# Fitting an antibody to a charged face of a Nudix hydrolase

A surface crowded with carboxylates is hard to cover, because each one that loses its water needs a polar partner in return. This site on a Nudix hydrolase domain-containing protein also sets arginines among its acids, beside small nonpolar side chains and a glycine-rich loop.

Target: MDIRIAAYSVIVDGDRILLAHWNERGRSGWTLPGGGIEPGEDPVDAVVREIAEETGFEAETEELLGLDSKVIPAEERFALRSGPLHALRIVYRARVIGGILTNEVGGSTDEAAWFPLDGIPSHRVDLVDAALSMAGLTRG

Starting antibody Fv: VH: QVQLVQSGAEVKKPGASVKVSCKAFGYNIAFFRIHWVRQAPGQGLEWVGWIFPRSGGTNYAQKFQGRVTMTRDTSISTAYMELSRLRSDDTAVYYCARKAGKYRILDIWGQGTMVTVSS VL: DIQMTQSPSSVSASVGDRVTIACRASESIENYLNWYQQRPGKAPQLLIYAASRLHSGVPSRFSGSGSGTDFTLTINSLQPEDFATYYCQQDDYGIITFGGGTKLEIK

Co-folded model of the target and the binder:
């Protein structure tokens, strides 16, 4: 079984949350800024790096909100993988300390945008809802 | 407007050390890995390692373990690579490059620093 | 480590020719394969990422294809500025490997 460890961020400014649009191989959806942790990389370093890459913002973490664990069956993975994937997803609360909102170039996300907490896009990955629950921001 | 500017050419004797600098303009160096890549005359590209300037975390290619040290000073937007116990086969152009995106591209490259090691 | 084998090591061609360069990975890298162009005396520049996506400002005569282990860079209607060395690159969780390079020379 393959294991993937990733770090993601809940960034809220006023009543708005920052999301990134994942778009890869004909599949898409809104997700939290973040991505995979590389060998030897601290989770905090990974998440601030991914925020800068995906959104253009410089950020710092404020707290660990929680951990999400999911096993993705082999048949739901890309065809060149033969085993199931255990995804461990670390979620931080973070805040913007600098930078300018900029869409990613050369990555799996193509847009970053602020959304009202009461108007989060319906076309989103399940991690967004899990993280909102971790942060105490769920209304639906 | 985003660019990496490296220090000038160096001539060294075997056994010496060299320290190459890489200064970032137009972005915050702290939040992107800096990779070092070298190219011996007439040869291909060879990865040396990376530094993440925010934390100072590094990862070196096995070939360079024990001889290379990568450091940074984020207050002046500068990363460094120091290579010790130089040999003639360390003669190369040394590049710094910024890594970005999920597809792990090296999107901004420095101009290169020629290091010549001769007896 | 993932090894990248690039072929041919050099090719001579004329302006207007079609040129194809191959890159093979020692194990599957999905589409995480990038191509760089290096003109003489210059730093490498990103040409194609994710196997087939053109970097901003790259002419449409360049194209990339492949997935898994076998990848191809194609230059249609070769121009004088295309005489350079081309490298494929992968990044396995921070460990970068380049192909050996293909030098494209004017005939």
């Amino acid at each position: 079984m393959d294991i993937r460890i990733a770090a993601y961020s809940v960034i809220v400014d006023g009543d708005r949350i920052l999301l990134a649009h994942w778009n890869e191989r004909g599949r898409s959806g809104w997700t939290l800024p973040g991505g995979g942790i590389e060998p030897g990389e601290d989770p905090v370093d990974a998440v601030v790096r991914e925020i800068a890459e995906e959104t253009g913002f410089e950020a710092e973490t404020e707290e660990l909100l929680g951990l999400d664990s999911k096993v993705i069956p082999a048949e739901e993975r890309f065809a060149l993988r033969s085993g199931p994937l255990h995804a461990l997803r670390i979620v931080y609360r973070a805040r913007v300390i600098g930078g300018i909102l900029t869409n990613e170039v050369g990555g799996s996300t193509d847009e970053a945008a602020w959304f009202p907490l009461d108007g989060i896009p319906s076309h989103r990955v399940d991690l967004v809802d899990a993280a909102l629950s971790m942060a105490g921001l769920t209304r639906g | 407007q985003v660019q990496l500017v490296q220090s000038g050419a160096e001539v060294k004797k075997p056994g010496a050390s060299v320290k190459v600098s890489c200064k970032a303009f137009g972005y915050n160096i702290a939040f992107f890995r800096i990779h070092w890549v070298r190219q011996a005359p007439g040869q291909g590209l060879e990865w040396v390692g990376w530094i993440f300037p925010r934390s100072g975390g590094t990862n070196y290619a096995q070939k360079f373990q024990g001889r290379v040290t990568m450091t940074r000073d984020t207050s002046i937007s500068t990363a460094y690579m120091e290579l010790s116990r130089l040999r003639s086969d360390d003669t190369a152009v040394y590049y710094c490059a910024r890594k970005a995106g999920k597809y792990r591209i090296l999107d901004i490259w420095g101009q290169g620093t020629m290091v010549t090691v001769s007896s | 480590d993932i090894q990248m084998t690039q072929s041919p090591s050099s090719v001579s061609a004329s302006v207007g020719d079609r040129v194809t360069i191959a890159c093979r990975a020692s194990e599957s890298i999905e589409n995480y394969l990038n191509w760089y162009q290096q003109r003489p005396g210059k730093a490498p520049q990103l040409l194609i990422y994710a196997a087939s996506r053109l970097h901003s400002g790259v002419p449409s005569r360049f194209s990339g294809s492949g997935s898994g282990t076998d990848f191809t860079l194609t230059i249609n209607s070769l121009q004088p500025e295309d005489f350079a060395t081309y490298y494929c690159q992968q990044d396995d969780y921070g460990i970068i490997t380049f192909g050996g390079g293909t030098k494209l020379e004017i005939k």

All structures and changes in binding here are computed rather than measured. Residues are numbered sequentially along each chain, without an antibody numbering scheme. Each mutant is made from, and compared with, the best design so far.

## 1. Heavy-chain S55K and Y103K

With heavy-chain S55K and Y103K, is binding tightened or loosened?

Prediction: Loosened, by the look of it.

Heavy-chain S55 hydrogen-bonds to target D45. Heavy-chain Y103 hydrogen-bonds to target E24 and lies against G106 and G107, pairing backbones with G106. Neither lysine can be placed reliably, and this mutant cannot separate their effects. The starting design stays.

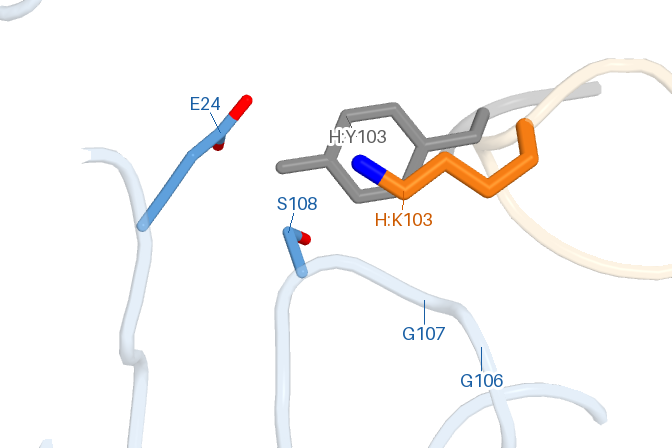
Heavy-chain Y103K, with the old side chain gray, the new one orange and target E24, G106, G107 and S108 blue. Each close-up shows one of several predicted models, with close polar atoms joined by dashes; a bond that most other predictions lack is treated as absent in the text.

## 2. Heavy-chain K99L

Is binding lost with heavy-chain K99L?

Prediction: Yes, binding declines.

The lysine forms a salt bridge with target E38. Leucine's position is uncertain, but it has no charge to offer that acid, which may explain the decline. Lysine is retained.

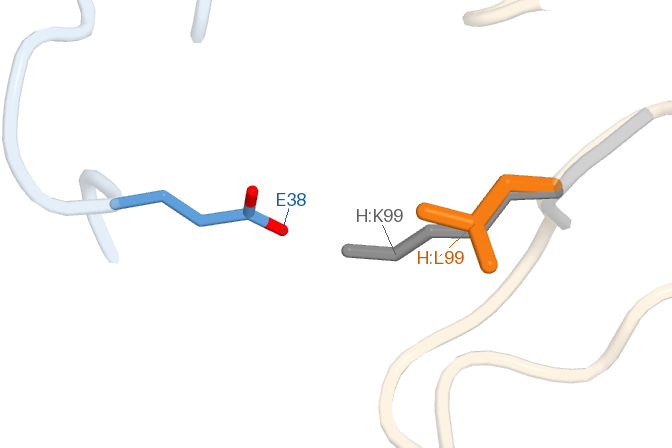
Heavy-chain K99L with target E38.

## 3. Light-chain E30D

Would ordering light-chain E30D give a better binder than the best design so far?

Prediction: Yes, a better binder.

Glutamate forms salt bridges with target R25 and R81, whereas the shorter aspartate holds no consistent contact in this mutant. The contacts do not explain the gain. E30D is carried forward.

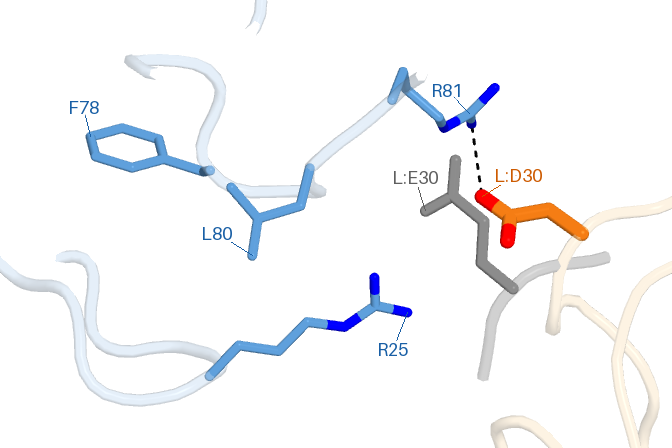
Light-chain E30D with target R25, F78, L80 and R81.

## 4. Light-chain Y93N

Hypothetically, would light-chain Y93N make binding worse or better?

Prediction: Neither better nor worse.

Tyrosine and asparagine both rest against target P39, suggesting that this contact does not need an aromatic ring. The design keeps tyrosine.

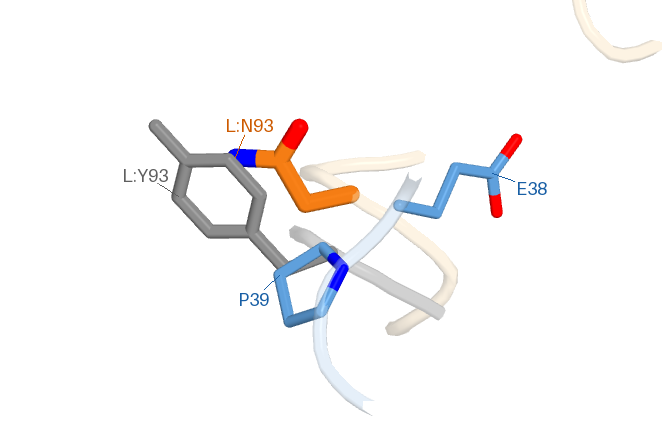
Light-chain Y93N with target E38 and P39.

## 5. Heavy-chain R33Y

Does heavy-chain R33Y leave binding increased, decreased or unchanged?

Prediction: Greatly increased.

Arginine forms salt bridges with target E38 and E41 but sits near the like charge of R49. Tyrosine hydrogen-bonds to E41 and fits against both E41 and R49. Trading repulsion for packing probably outweighs the lost bridges. Elsewhere, heavy-chain F52 loses its contact with target V48, S55 its hydrogen bond to target D45, and K99 its bridge to target E38. R33Y is carried forward.

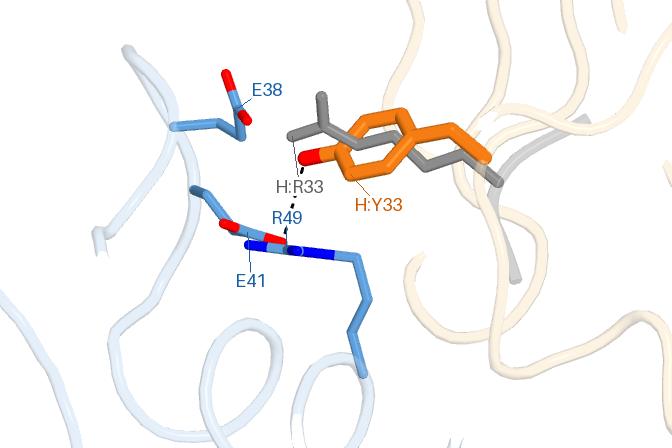
Heavy-chain R33Y with target E38, E41 and R49.

## 6. Heavy-chain S55K

With heavy-chain S55K alone, is binding tightened or loosened?

Prediction: Loosened, it appears.

Serine now only grazes target D45. Lysine lies along D45 and forms salt bridges with it and D42, so the contacts do not account for the decline. The cost of desolvating and ordering a long charged side chain is one possibility. Serine stays.

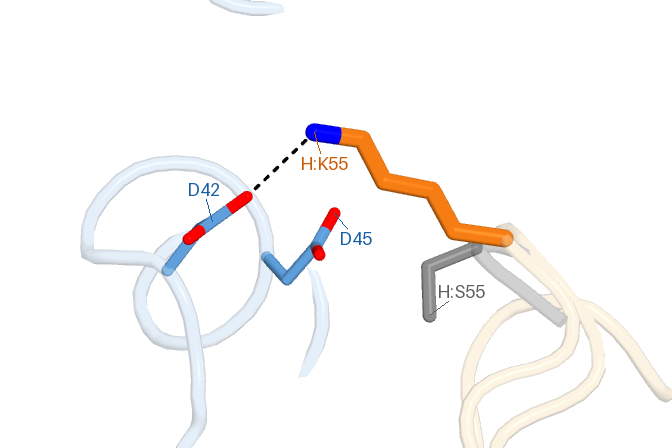
Heavy-chain S55K with target D42 and D45.

## 7. Light-chain N31S

Is binding lost with light-chain N31S?

Prediction: Yes, binding weakens.

Asparagine, in CDR-L1, hydrogen-bonds to target R25. Serine makes no lasting contact, probably because it is too short to reach. Asparagine is retained.

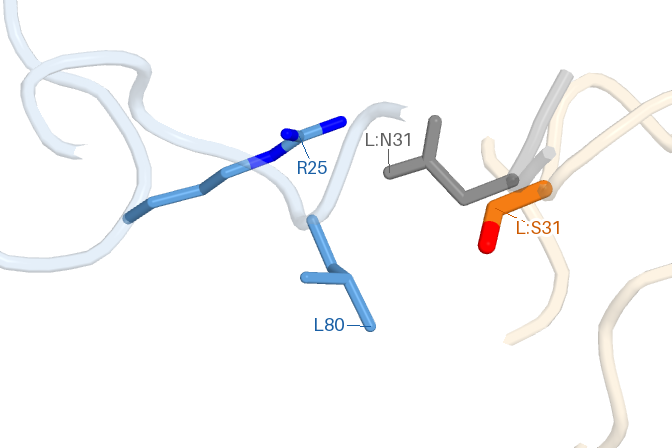
Light-chain N31S with target R25 and L80.

## 8. Heavy-chain R104G

Would choosing heavy-chain R104G give a better binder?

Prediction: Yes, a better binder.

This CDR-H3 arginine forms a salt bridge with target E38, while glycine has no stable partner. The lost contact cannot explain the gain, though glycine may let the loop settle more comfortably. R104G is carried forward.

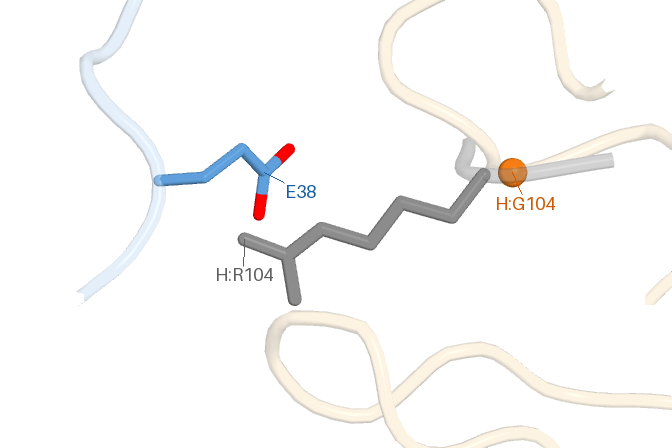
Heavy-chain R104G with target E38.

## 9. Heavy-chain K99Y

Hypothetically, would heavy-chain K99Y make binding worse or better?

Prediction: Much worse.

Lysine by now only brushes target E38 and E53, and tyrosine cannot be placed with confidence. Since leucine also fares poorly, this position may favor a slender, positive side chain near those acids. Lysine stays.

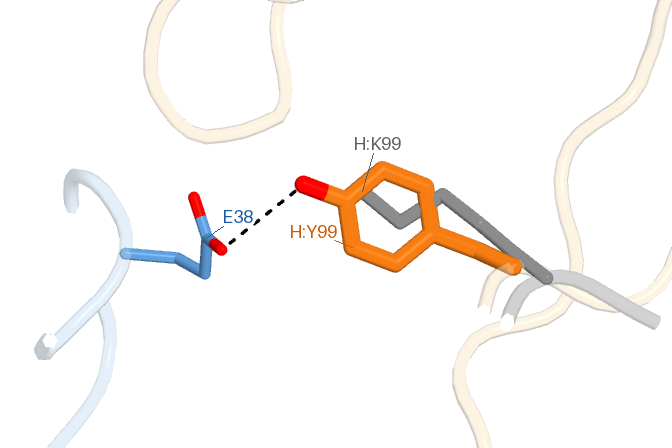
Heavy-chain K99Y with target E38.

## 10. Heavy-chain K102H

Is binding increased, decreased or unchanged by heavy-chain K102H?

Prediction: Decreased.

Lysine, in CDR-H3, forms a salt bridge with target E24 and leans on S108. Histidine, shorter and mostly neutral, keeps only the S108 contact. The missing bridge is the likely cost, and lysine is retained.

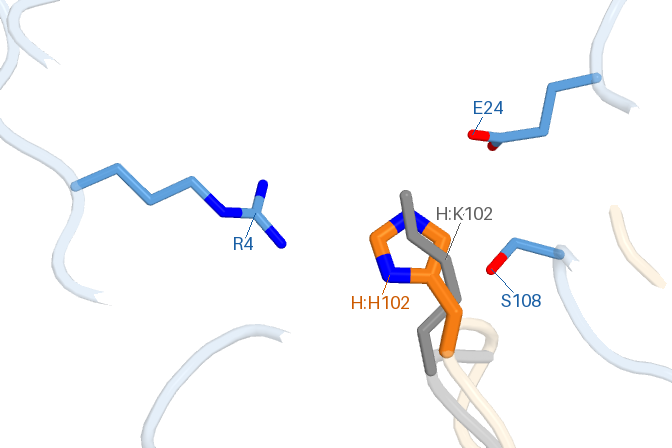
Heavy-chain K102H with target R4, E24 and S108.

## 11. Light-chain Y49S

With light-chain Y49S, is binding tightened or loosened?

Prediction: Seemingly neither.

This framework tyrosine sits against target G106, which serine hardly reaches. Meanwhile, light-chain R53 gains a hydrogen bond to the backbone of target G107, perhaps offsetting the lost packing. The substitution is not kept.

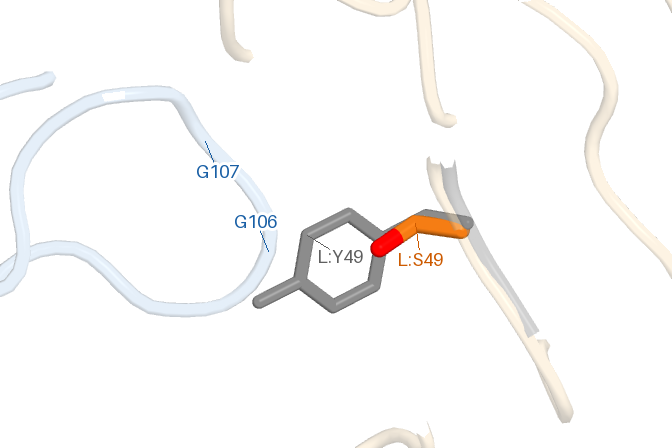
Light-chain Y49S with target G106 and G107.

## 12. Heavy-chain K102Q

Is binding lost with heavy-chain K102Q?

Prediction: Yes, binding declines sharply.

Glutamine preserves the packing against target S108 and hydrogen-bonds to both E24 and S108, but it cannot make lysine's salt bridge to E24. Together with the histidine mutant, this suggests that the positive charge itself matters. Lysine stays.

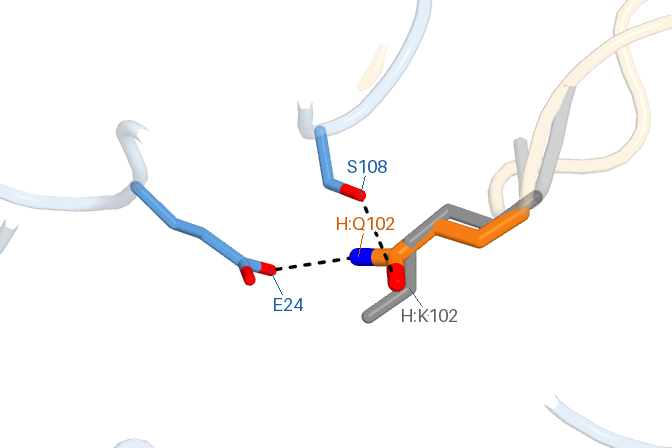
Heavy-chain K102Q with target E24 and S108.

## 13. Light-chain Y93E

Would ordering light-chain Y93E give a better binder?

Prediction: Yes, a better binder.

Glutamate rests against target P39, just as tyrosine and asparagine do. Because asparagine brings no gain, the charge may contribute, but the contacts do not show how. Y93E is carried forward.

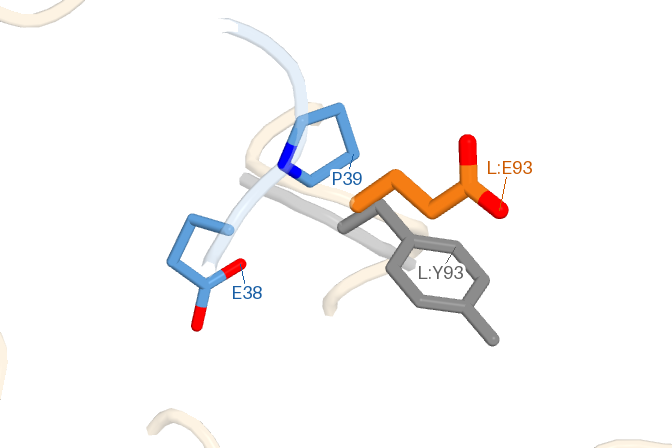
Light-chain Y93E with target E38 and P39.

## 14. Heavy-chain A100S and light-chain Y49V

Hypothetically, would heavy-chain A100S with light-chain Y49V make binding worse or better?

Prediction: Better.

Serine, like alanine, only skims target E53. Valine maintains tyrosine's packing against target G106, and light-chain R53 gains a hydrogen bond to the backbone of target G107. Valine may make room for that bond while keeping the contact that Y49S weakens, but neither substitution is tested alone, so neither can take the credit. Both are carried forward.

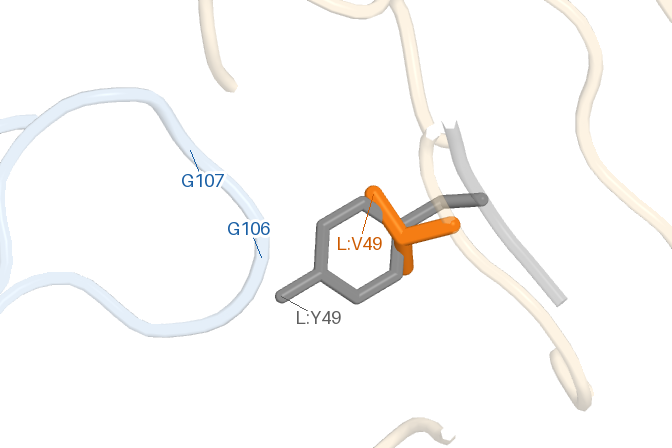
Light-chain Y49V with target G106 and G107.

## 15. Heavy-chain I105H

Does heavy-chain I105H leave binding increased, decreased or unchanged?

Prediction: Greatly decreased.

Isoleucine fits against target G106, whereas histidine makes only glancing contact with V105 and G106. Packing is also lost between heavy-chain K102 and target E24, and between light-chain V49 and target G106. The polar ring may therefore disturb its neighbors' fit as well. Isoleucine stays.

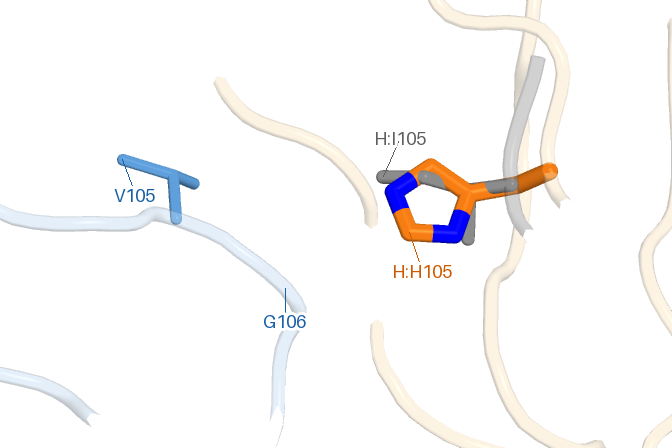
Heavy-chain I105H with target V105 and G106.

## 16. Heavy-chain Y33N

With heavy-chain Y33N, is binding tightened or loosened?

Prediction: Loosened, by the look of it.

Asparagine gives up tyrosine's hydrogen bond to target E41 and its packing against E41 and R49, scarcely reaching E38 and R49. Heavy-chain S55 regains its bond to target D45, K99 again bridges to target E38, and Y103 meets target S108. These gains apparently cannot replace the tyrosine, which is retained.

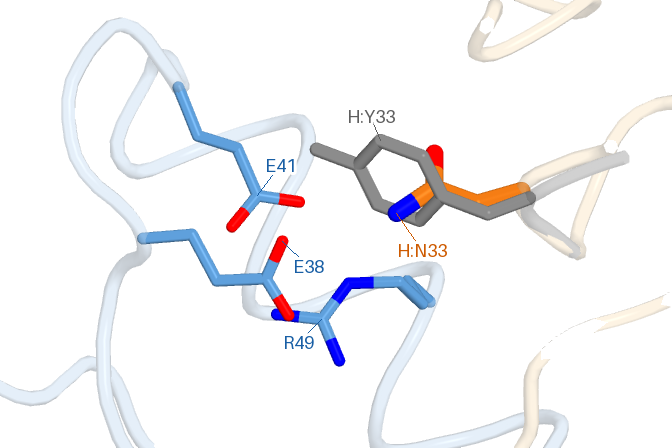
Heavy-chain Y33N with target E38, E41 and R49.

## The best design overall

The best design is mutant 14, which carries heavy-chain R33Y, A100S and R104G with light-chain E30D, Y49V and Y93E. It is predicted to bind far better than the starting design, and its interface is modelled with confidence.

Final sequence: VH: QVQLVQSGAEVKKPGASVKVSCKAFGYNIAFFYIHWVRQAPGQGLEWVGWIFPRSGGTNYAQKFQGRVTMTRDTSISTAYMELSRLRSDDTAVYYCARKSGKYGILDIWGQGTMVTVSS VL: DIQMTQSPSSVSASVGDRVTIACRASESIDNYLNWYQQRPGKAPQLLIVAASRLHSGVPSRFSGSGSGTDFTLTINSLQPEDFATYYCQQDDEGIITFGGGTKLEIK

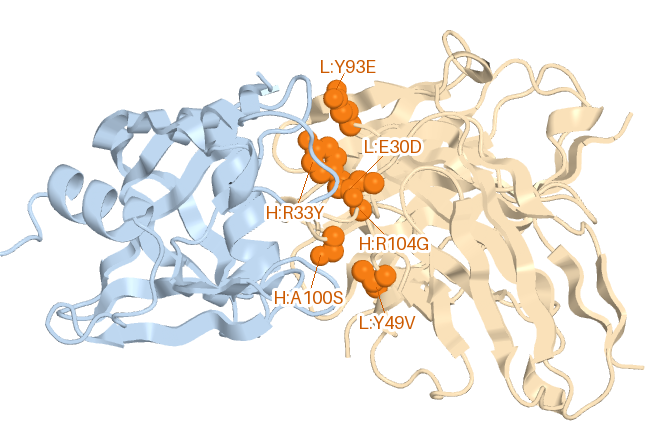
The final complex, with the target pale blue, the binder pale orange and side chains that differ from the start as orange spheres.

## What this target wants from a binder

Around the target's helix, the predictions favor aromatic packing with polar partners alongside. Heavy-chain F31, F32 and F52 cover target D45, V48, R49, A52 and E53, while heavy-chain N28 and R54 pair with target E58 and D45, although none of these binder positions is varied. At heavy-chain 33, tyrosine is preferred to arginine or asparagine, probably because it suits both target E41 and R49.

Near target E24 and the glycine-rich loop, the predictions favor a positive lysine at heavy-chain 102 and a nonpolar isoleucine at 105, with heavy-chain Y103 adding a hydrogen bond to E24. Light-chain V49 and R53 complete the contact with that loop.

The models also prefer lysine at heavy-chain 99, glycine over arginine at 104, asparagine at light-chain 31 and glutamate at light-chain 93. Aspartate is favored at light-chain 30, where it forms a salt bridge with target R25 in the final model.

The predictions argue against neutral replacements for heavy-chain K99 or K102, histidine at heavy-chain 105, and adding positive charge merely because the site is acidic. Basic side chains at heavy-chain 33, 55 and 104 all form salt bridges, yet each is predicted to do worse than an uncharged alternative.